The target was a Sel1 repeat-containing protein from Ectothiorhodospira: MNRNITLDTAERLTGLSRRTLRRRLAVDMPRQERLRRVDKGYIPLRCLRGDLPGDLGPEDERVIVLADQGYAEAQHHVALMLMEAGFSDLAIYWLEQAAAQDYPDAMHWLGRCHVSGEGVEEDEIRGLDWLRRAAAKGHIISQKQLEGLSPMYVFGQDRL

The starting binder was a nanobody: QVQLVESGGGMVQPGGSLRLSCAASGFPFSLVNLSWVRRAPGKGPEWVSTIKRDPSDKSYADSVKGRFTISRDNAKNTLYLQMNSLKPEDTALYYCARYLQIGGTIYYDHWGQGTQVTVSS

In silico complex, binder last:
Amino acid sequence: MNRNITLDTAERLTGLSRRTLRRRLAVDMPRQERLRRVDKGYIPLRCLRGDLPGDLGPEDERVIVLADQGYAEAQHHVALMLMEAGFSDLAIYWLEQAAAQDYPDAMHWLGRCHVSGEGVEEDEIRGLDWLRRAAAKGHIISQKQLEGLSPMYVFGQDRL
Amino acid sequence: QVQLVESGGGMVQPGGSLRLSCAASGFPFSLVNLSWVRRAPGKGPEWVSTIKRDPSDKSYADSVKGRFTISRDNAKNTLYLQMNSLKPEDTALYYCARYLQIGGTIYYDHWGQGTQVTVSS
Repeated sequence: MNRNITLDTAERLTGLSRRTLRRRLAVDMPRQERLRRVDKGYIPLRCLRGDLPGDLGPEDERVIVLADQGYAEAQHHVALMLMEAGFSDLAIYWLEQAAAQDYPDAMHWLGRCHVSGEGVEEDEIRGLDWLRRAAAKGHIISQKQLEGLSPMYVFGQDRL
Repeated sequence: QVQLVESGGGMVQPGGSLRLSCAASGFPFSLVNLSWVRRAPGKGPEWVSTIKRDPSDKSYADSVKGRFTISRDNAKNTLYLQMNSLKPEDTALYYCARYLQIGGTIYYDHWGQGTQVTVSS
């Protein structure tokens, strides 16, 4: 699969430096092709397979490319993928990118992360502000949380 | 906009069968895990079943094991629950929900409005 993303996205997806990313290119492709792609600020996803969580298939790679292109729902899904894999610190960037586009799910999750300290330093005031903004955009779970109703949606913590 | 719309509920006698459907839109359906959760009158939510993005990875609550079958059709963006040998105790509002597990905690971050299943003679 010949799918490319920007080096900026690769850094935010993996936590690797540009120097490390260029080393990945040196292992994986001819010098001349590597230089052309680095000059244009791009890296093939195949160069990152060992640095990404899970066994990512073609549909996962398509979502990553869409996130690189700025689509909010894709950026939100990349954030959830990273959080499920234990890289919540990396996920914050993607939640912020999607939330800046008023994507309500990303606003909600960013709020939860700030309230709980997941991936960021705990900040209840900032977290509640994000939850209010998500609720204003029609996010049902955020609305119910602000109303003080325990959501049945957080299995294992809010159940019973 | 993420949407989950349940259907297929109804009234049925004990021992009967129903098939619930959940039509999904607004997210990459094939990349997410999905659950059925039910709420009986006057009770809190009860997990029923989960199917992961690998459709062979299925799990069931003990109360429904052997009687209920979860499945998904990724081409139609649809989640199913086949319910056989229904009991009055299965009477509940059934929701489909998007399942996430983060740091050992399970979250259901989107729900439908639910479909009512009533099992009575």

The site was largely helical. The binder's CDR1 and CDR2 loops met a patch around target D60 and V63, CDR3 lay across target L80, E84 and W109, and the framework covered target M152 to F155. Residues are numbered sequentially along each chain, not by an antibody scheme, and all mutations were in the binder.

All structures and binding effects were computed and would need confirming by experiment. Each candidate was compared with the baseline, the best design up to that point.

## Candidate 1

V32F enlarged a CDR1 valine that grazed target H77, and T105I replaced a CDR3 threonine without steady contacts. Scoring suggested poorer binding, so the baseline stood. Binder F32 packed against target H77 and L80, and I105 brushed target G156. However, the pose shifted and some framework packing on target M152 was lost, perhaps outweighing the gains.

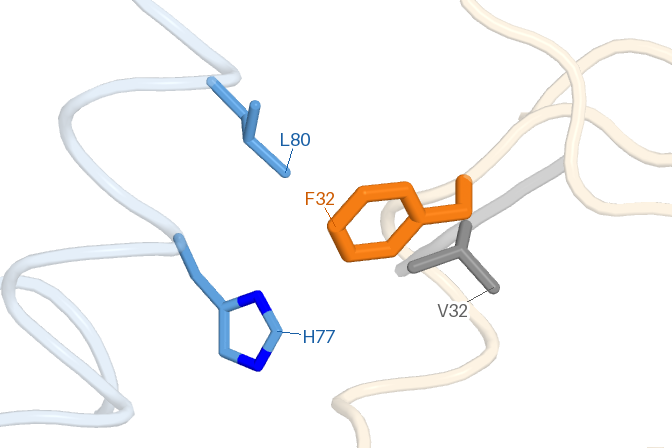
V32F beside target H77 and L80, with the old side chain gray, the new one orange and target residues blue. Throughout, dashed lines are the polar contacts of just the one model drawn; some don't hold up in repeat predictions, and the text doesn't count them.

## Candidate 2

In CDR3, R98N removed an arginine skimming target H76, L80 and D105, while Y108L replaced a tyrosine resting on target F155. The pair made predicted binding weaker and was dropped. Binder L108 still met target F155, but N98 had no steady partner, probably being too short.

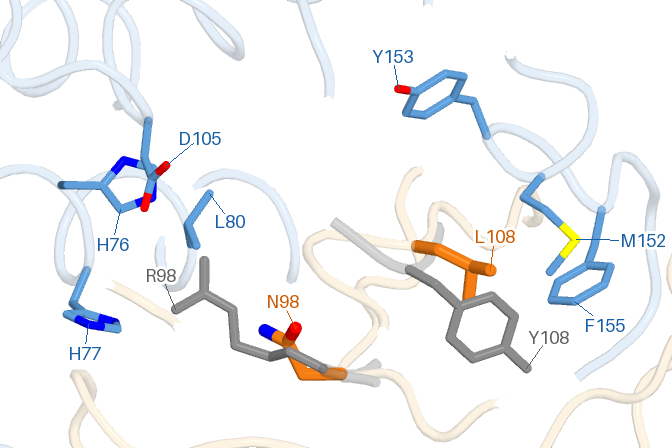
R98N and Y108L with target H76, L80, D105 and F155.

## Candidate 3

Y99V and Q101E changed two CDR3 neighbours of target E84, which the tyrosine brushed and the glutamine's backbone hydrogen-bonded. Basically, they pushed computed binding downward and were discarded. Both contacts survived, but binder I102 lost its packing on target E84, possibly reflecting repulsion between the glutamates.

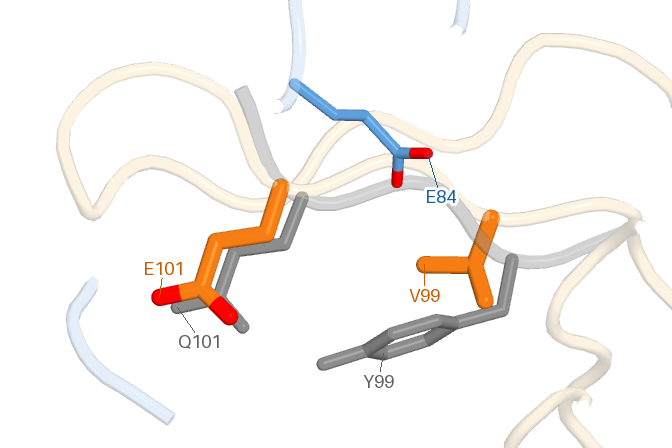
Y99V and Q101E beside target E84.

## Candidate 4

S30K and V32S altered CDR1 residues in light contact with target E59 and H77, respectively. Scoring suggested far poorer binding, and neither was kept. No reliable pose emerged, so contacts could not explain the loss.

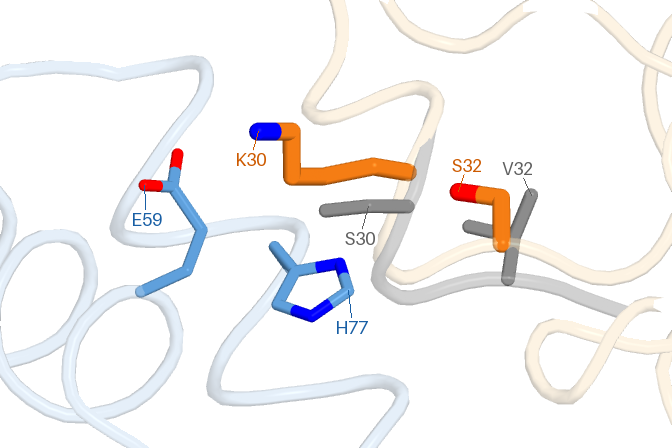
S30K and V32S with target E59 and H77.

## Candidate 5

R53K replaced the CDR2 arginine salt-bridged to target D60, and L100I reshaped a CDR3 leucine lying against target L80, E84 and W109. Together they made predicted binding weaker, leaving the baseline unchanged. Binder I100 kept its partners, but K53 scarcely reached target D60. Lysine, shorter and lacking arginine's forked tip, may have been unable to hold the bridge.

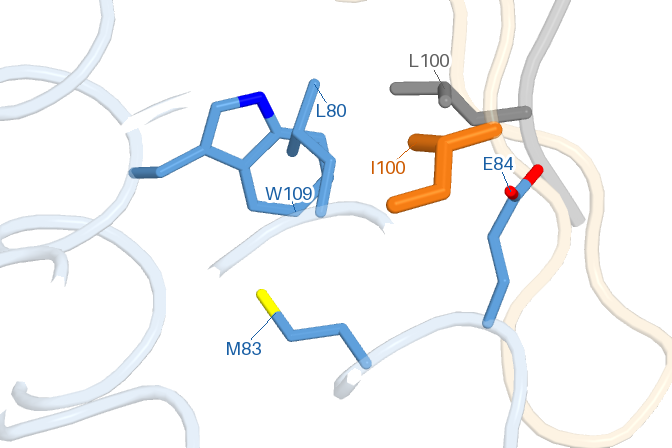
L100I among target L80, M83, E84 and W109.

## Candidate 6

I102Y replaced a CDR3 isoleucine nestled against target M83, E84 and W109, while T105I again changed the unengaged threonine. They pushed computed binding sharply downward and were dropped. The pose was uncertain, though a tyrosine ring may have been too bulky for the isoleucine's space.

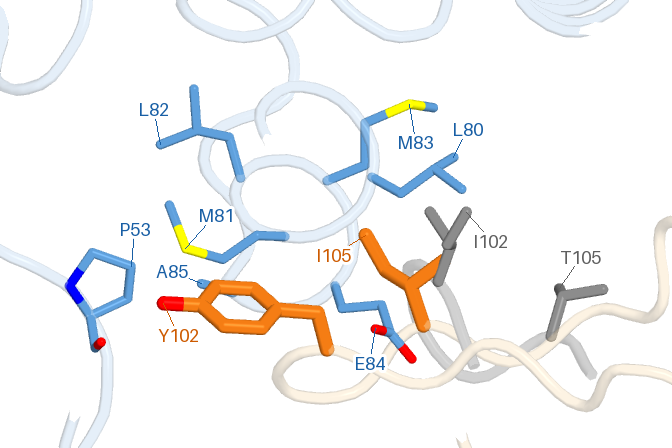
I102Y and T105I laid onto the baseline pose, near target L80, M83 and E84.

## Candidate 7

S30Y enlarged the serine grazing target E59, and Y107F removed the hydroxyl from a CDR3 tyrosine touching target W109, R112 and V154. Scoring suggested much poorer binding, so the baseline stayed. No dependable pose was available to explain it. Both candidates that enlarged binder S30 fared badly, although neither isolated that change.

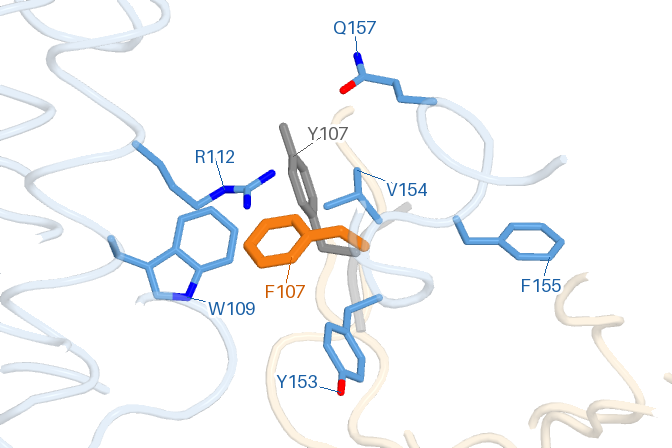
Y107F laid onto the baseline pose, near target W109, R112 and V154.

## Candidate 8

G26Q added a side chain to a CDR1 glycine skimming target Y103, and Q101Y replaced the glutamine bonded to target E84. The pair made predicted binding essentially no different and was not retained. Binder Q26 only brushed target E73, while Y101 kept the bond, presumably because it came from the backbone.

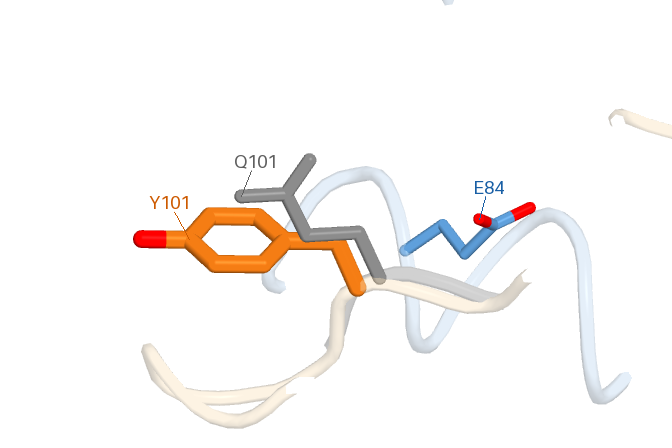
Q101Y beside target E84.

## Candidate 9

V32Y replaced the valine grazing target H77, and Q101N shortened the glutamine bonded to target E84. Basically, they pushed computed binding upward, giving a new baseline. Binder N101 kept the backbone bond, and Y32 packed against target H77 and L80 while hydrogen-bonding to the histidine. That bond, unavailable to the phenylalanine tried earlier, plausibly helped, although the accompanying mutations differed. The gain came despite binder D109 losing contact with target W109.

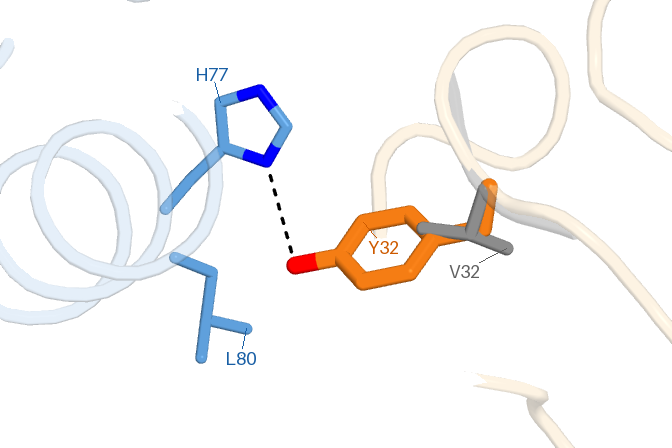
V32Y with target H77 and L80.

## Candidate 10

G26N changed the glycine now brushing target E73, and N101D put an acid in place of the asparagine bonded to target E84. Scoring suggested roughly unchanged binding, and the baseline stood. Both contacts persisted. This tolerance of aspartate cast doubt on simple charge repulsion as the explanation for candidate 3.

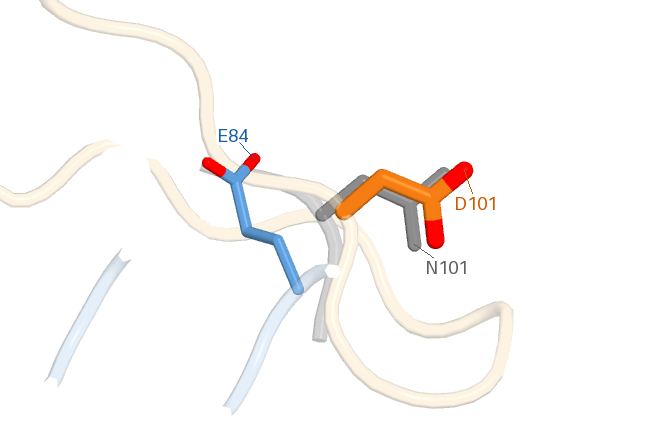
N101D beside target E84.

## Candidate 11

P28Y replaced a CDR1 proline resting on target V63, and Y107I trimmed the tyrosine against target W109, R112 and V154. They made predicted binding stronger and were carried forward. Binder Y28 spread across target V63, E73, A74 and H77, whereas I107 retained only target W109. The backbones of binder G26 and F27 gained hydrogen bonds to target Y103 and E73, respectively. A better-seated CDR1 probably outweighed the reduced CDR3 contact.

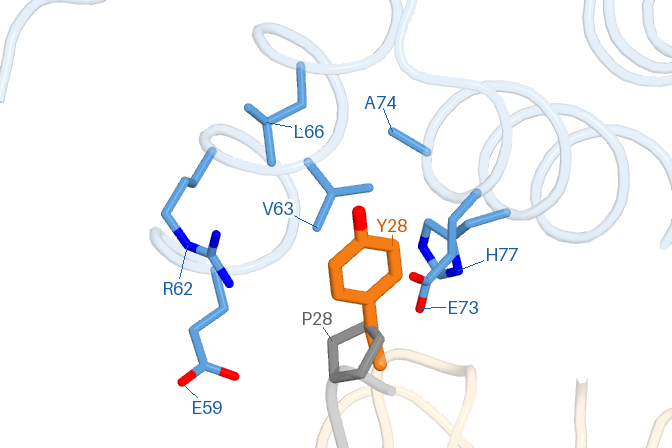
P28Y among target V63, E73, A74 and H77.

## Candidate 12

Y28N replaced the ring spanning target V63, E73, A74 and H77, and I107D replaced the isoleucine on target W109. They pushed computed binding steeply downward and were discarded. No trustworthy pose remained, but small polar groups probably sacrificed packing, and burying a charge is generally costly.

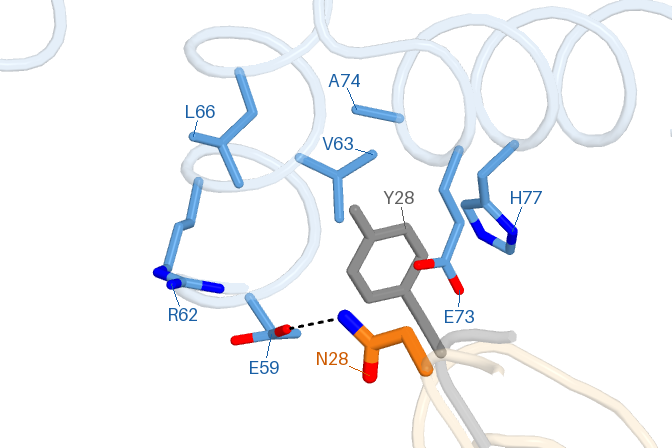
Y28N with target V63, E73, A74 and H77.

## Candidate 13

G26Y changed the glycine whose backbone bonded to target Y103, and A97Y enlarged a CDR3 alanine without steady contacts. Scoring suggested about the same binding, so neither was kept. Binder Y26 preserved the backbone bond and Y97 found no partner, so the rings apparently added little.

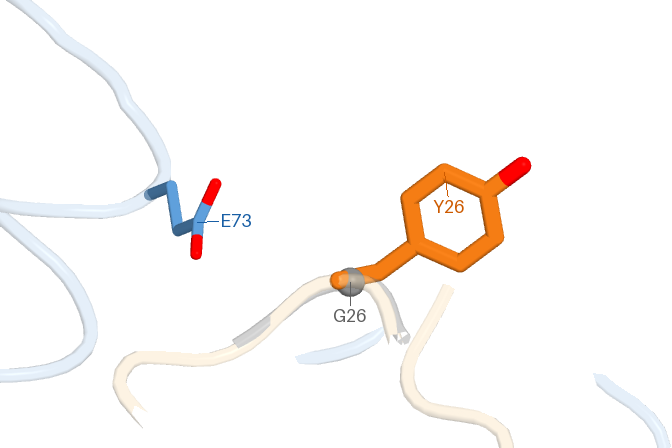
G26Y near target E73.

## Candidate 14

In CDR3, T105Q replaced a threonine now grazing target Q157, and H110G removed a histidine hydrogen-bonded to target D105. The pair made predicted binding stronger and entered the baseline. Binder Q105 merely brushed target V154, G110 brushed target I141, and the histidine's bond was gone. These contacts did not explain the gain, though glycine may have let the loop settle more easily.

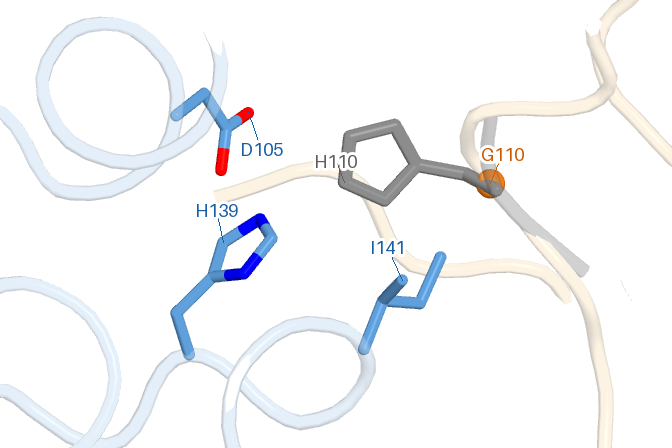
H110G near target D105, H139 and I141.

## Candidate 15

S59L changed a CDR2 serine skimming target R159, and Y99H changed the tyrosine brushing target E84. Basically, they moved computed binding neither way, and the baseline remained. Binder L59 had no steady contact and H99 still only grazed target E84, suggesting that both were peripheral.

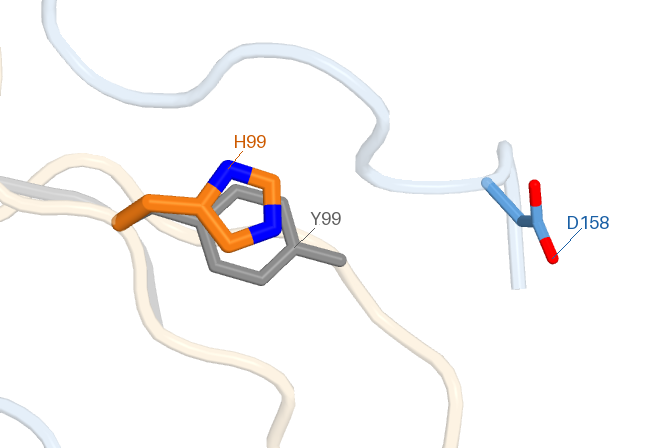
Y99H near target D158.

## Candidate 16

S59D and Y99R placed charges at the same positions, previously in light contact with target R159 and E84. They made predicted binding little different and were not adopted. Binder D59 packed against target L160, while R99 formed a salt bridge with target D158 and a hydrogen bond to the backbone of target L160. The cost of shedding water, or binder K65 approaching the like-charged target R159, may have cancelled these gains.

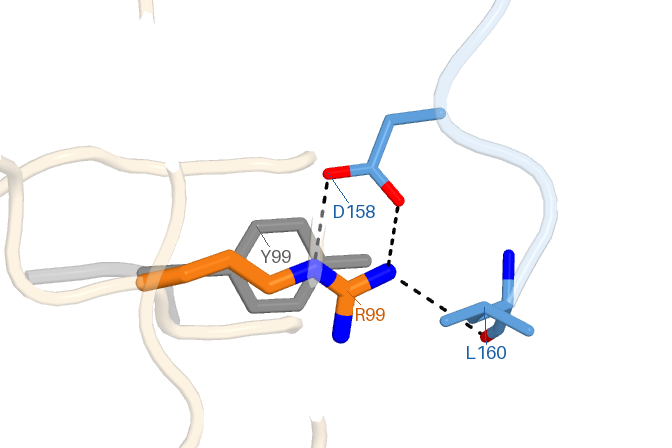
Y99R with target D158 and L160.

## The resulting design

Candidate 14 was the best overall, carrying P28Y, V32Y, Q101N, T105Q, Y107I and H110G, and was predicted to bind far better than the start. Its sequence was: QVQLVESGGGMVQPGGSLRLSCAASGFYFSLYNLSWVRRAPGKGPEWVSTIKRDPSDKSYADSVKGRFTISRDNAKNTLYLQMNSLKPEDTALYYCARYLNIGGQIIYDGWGQGTQVTVSS

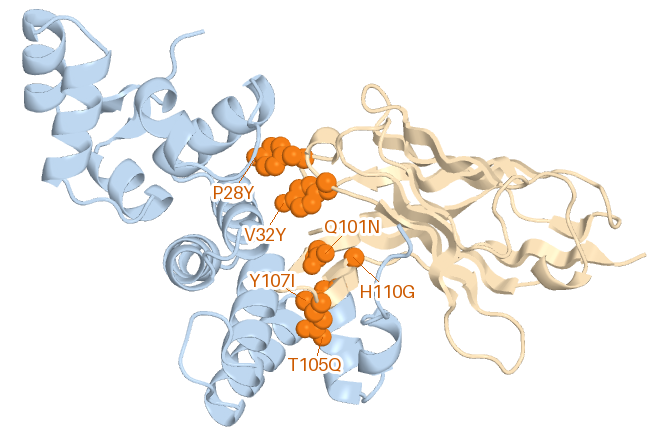
The final complex, with the target pale blue, the binder pale orange and the mutated side chains as orange spheres.

The predictions favored tyrosines at binder positions 28 and 32, the first covering target V63, E73, A74 and H77, the second packing against target L80 and bonding to target H77. They also favored keeping binder R53 opposite target D60, and aliphatic side chains at binder 100, 102 and 107 around target W109. Binder D109 bonded to that tryptophan in the final model, while binder Y95, Y108 and W111 covered target M152, Y153 and F155. Glutamine at binder 105 with glycine at 110 was preferred for unclear reasons, and positions 26 and 101, which bonded through their backbones, tolerated varied side chains.

Because mutations came in pairs, individual effects remained inferences. With that caution, the predictions argued against enlarging binder S30 or I102, shortening R53 or R98, placing serine or phenylalanine at 32, and putting small polar residues at 28 and 107.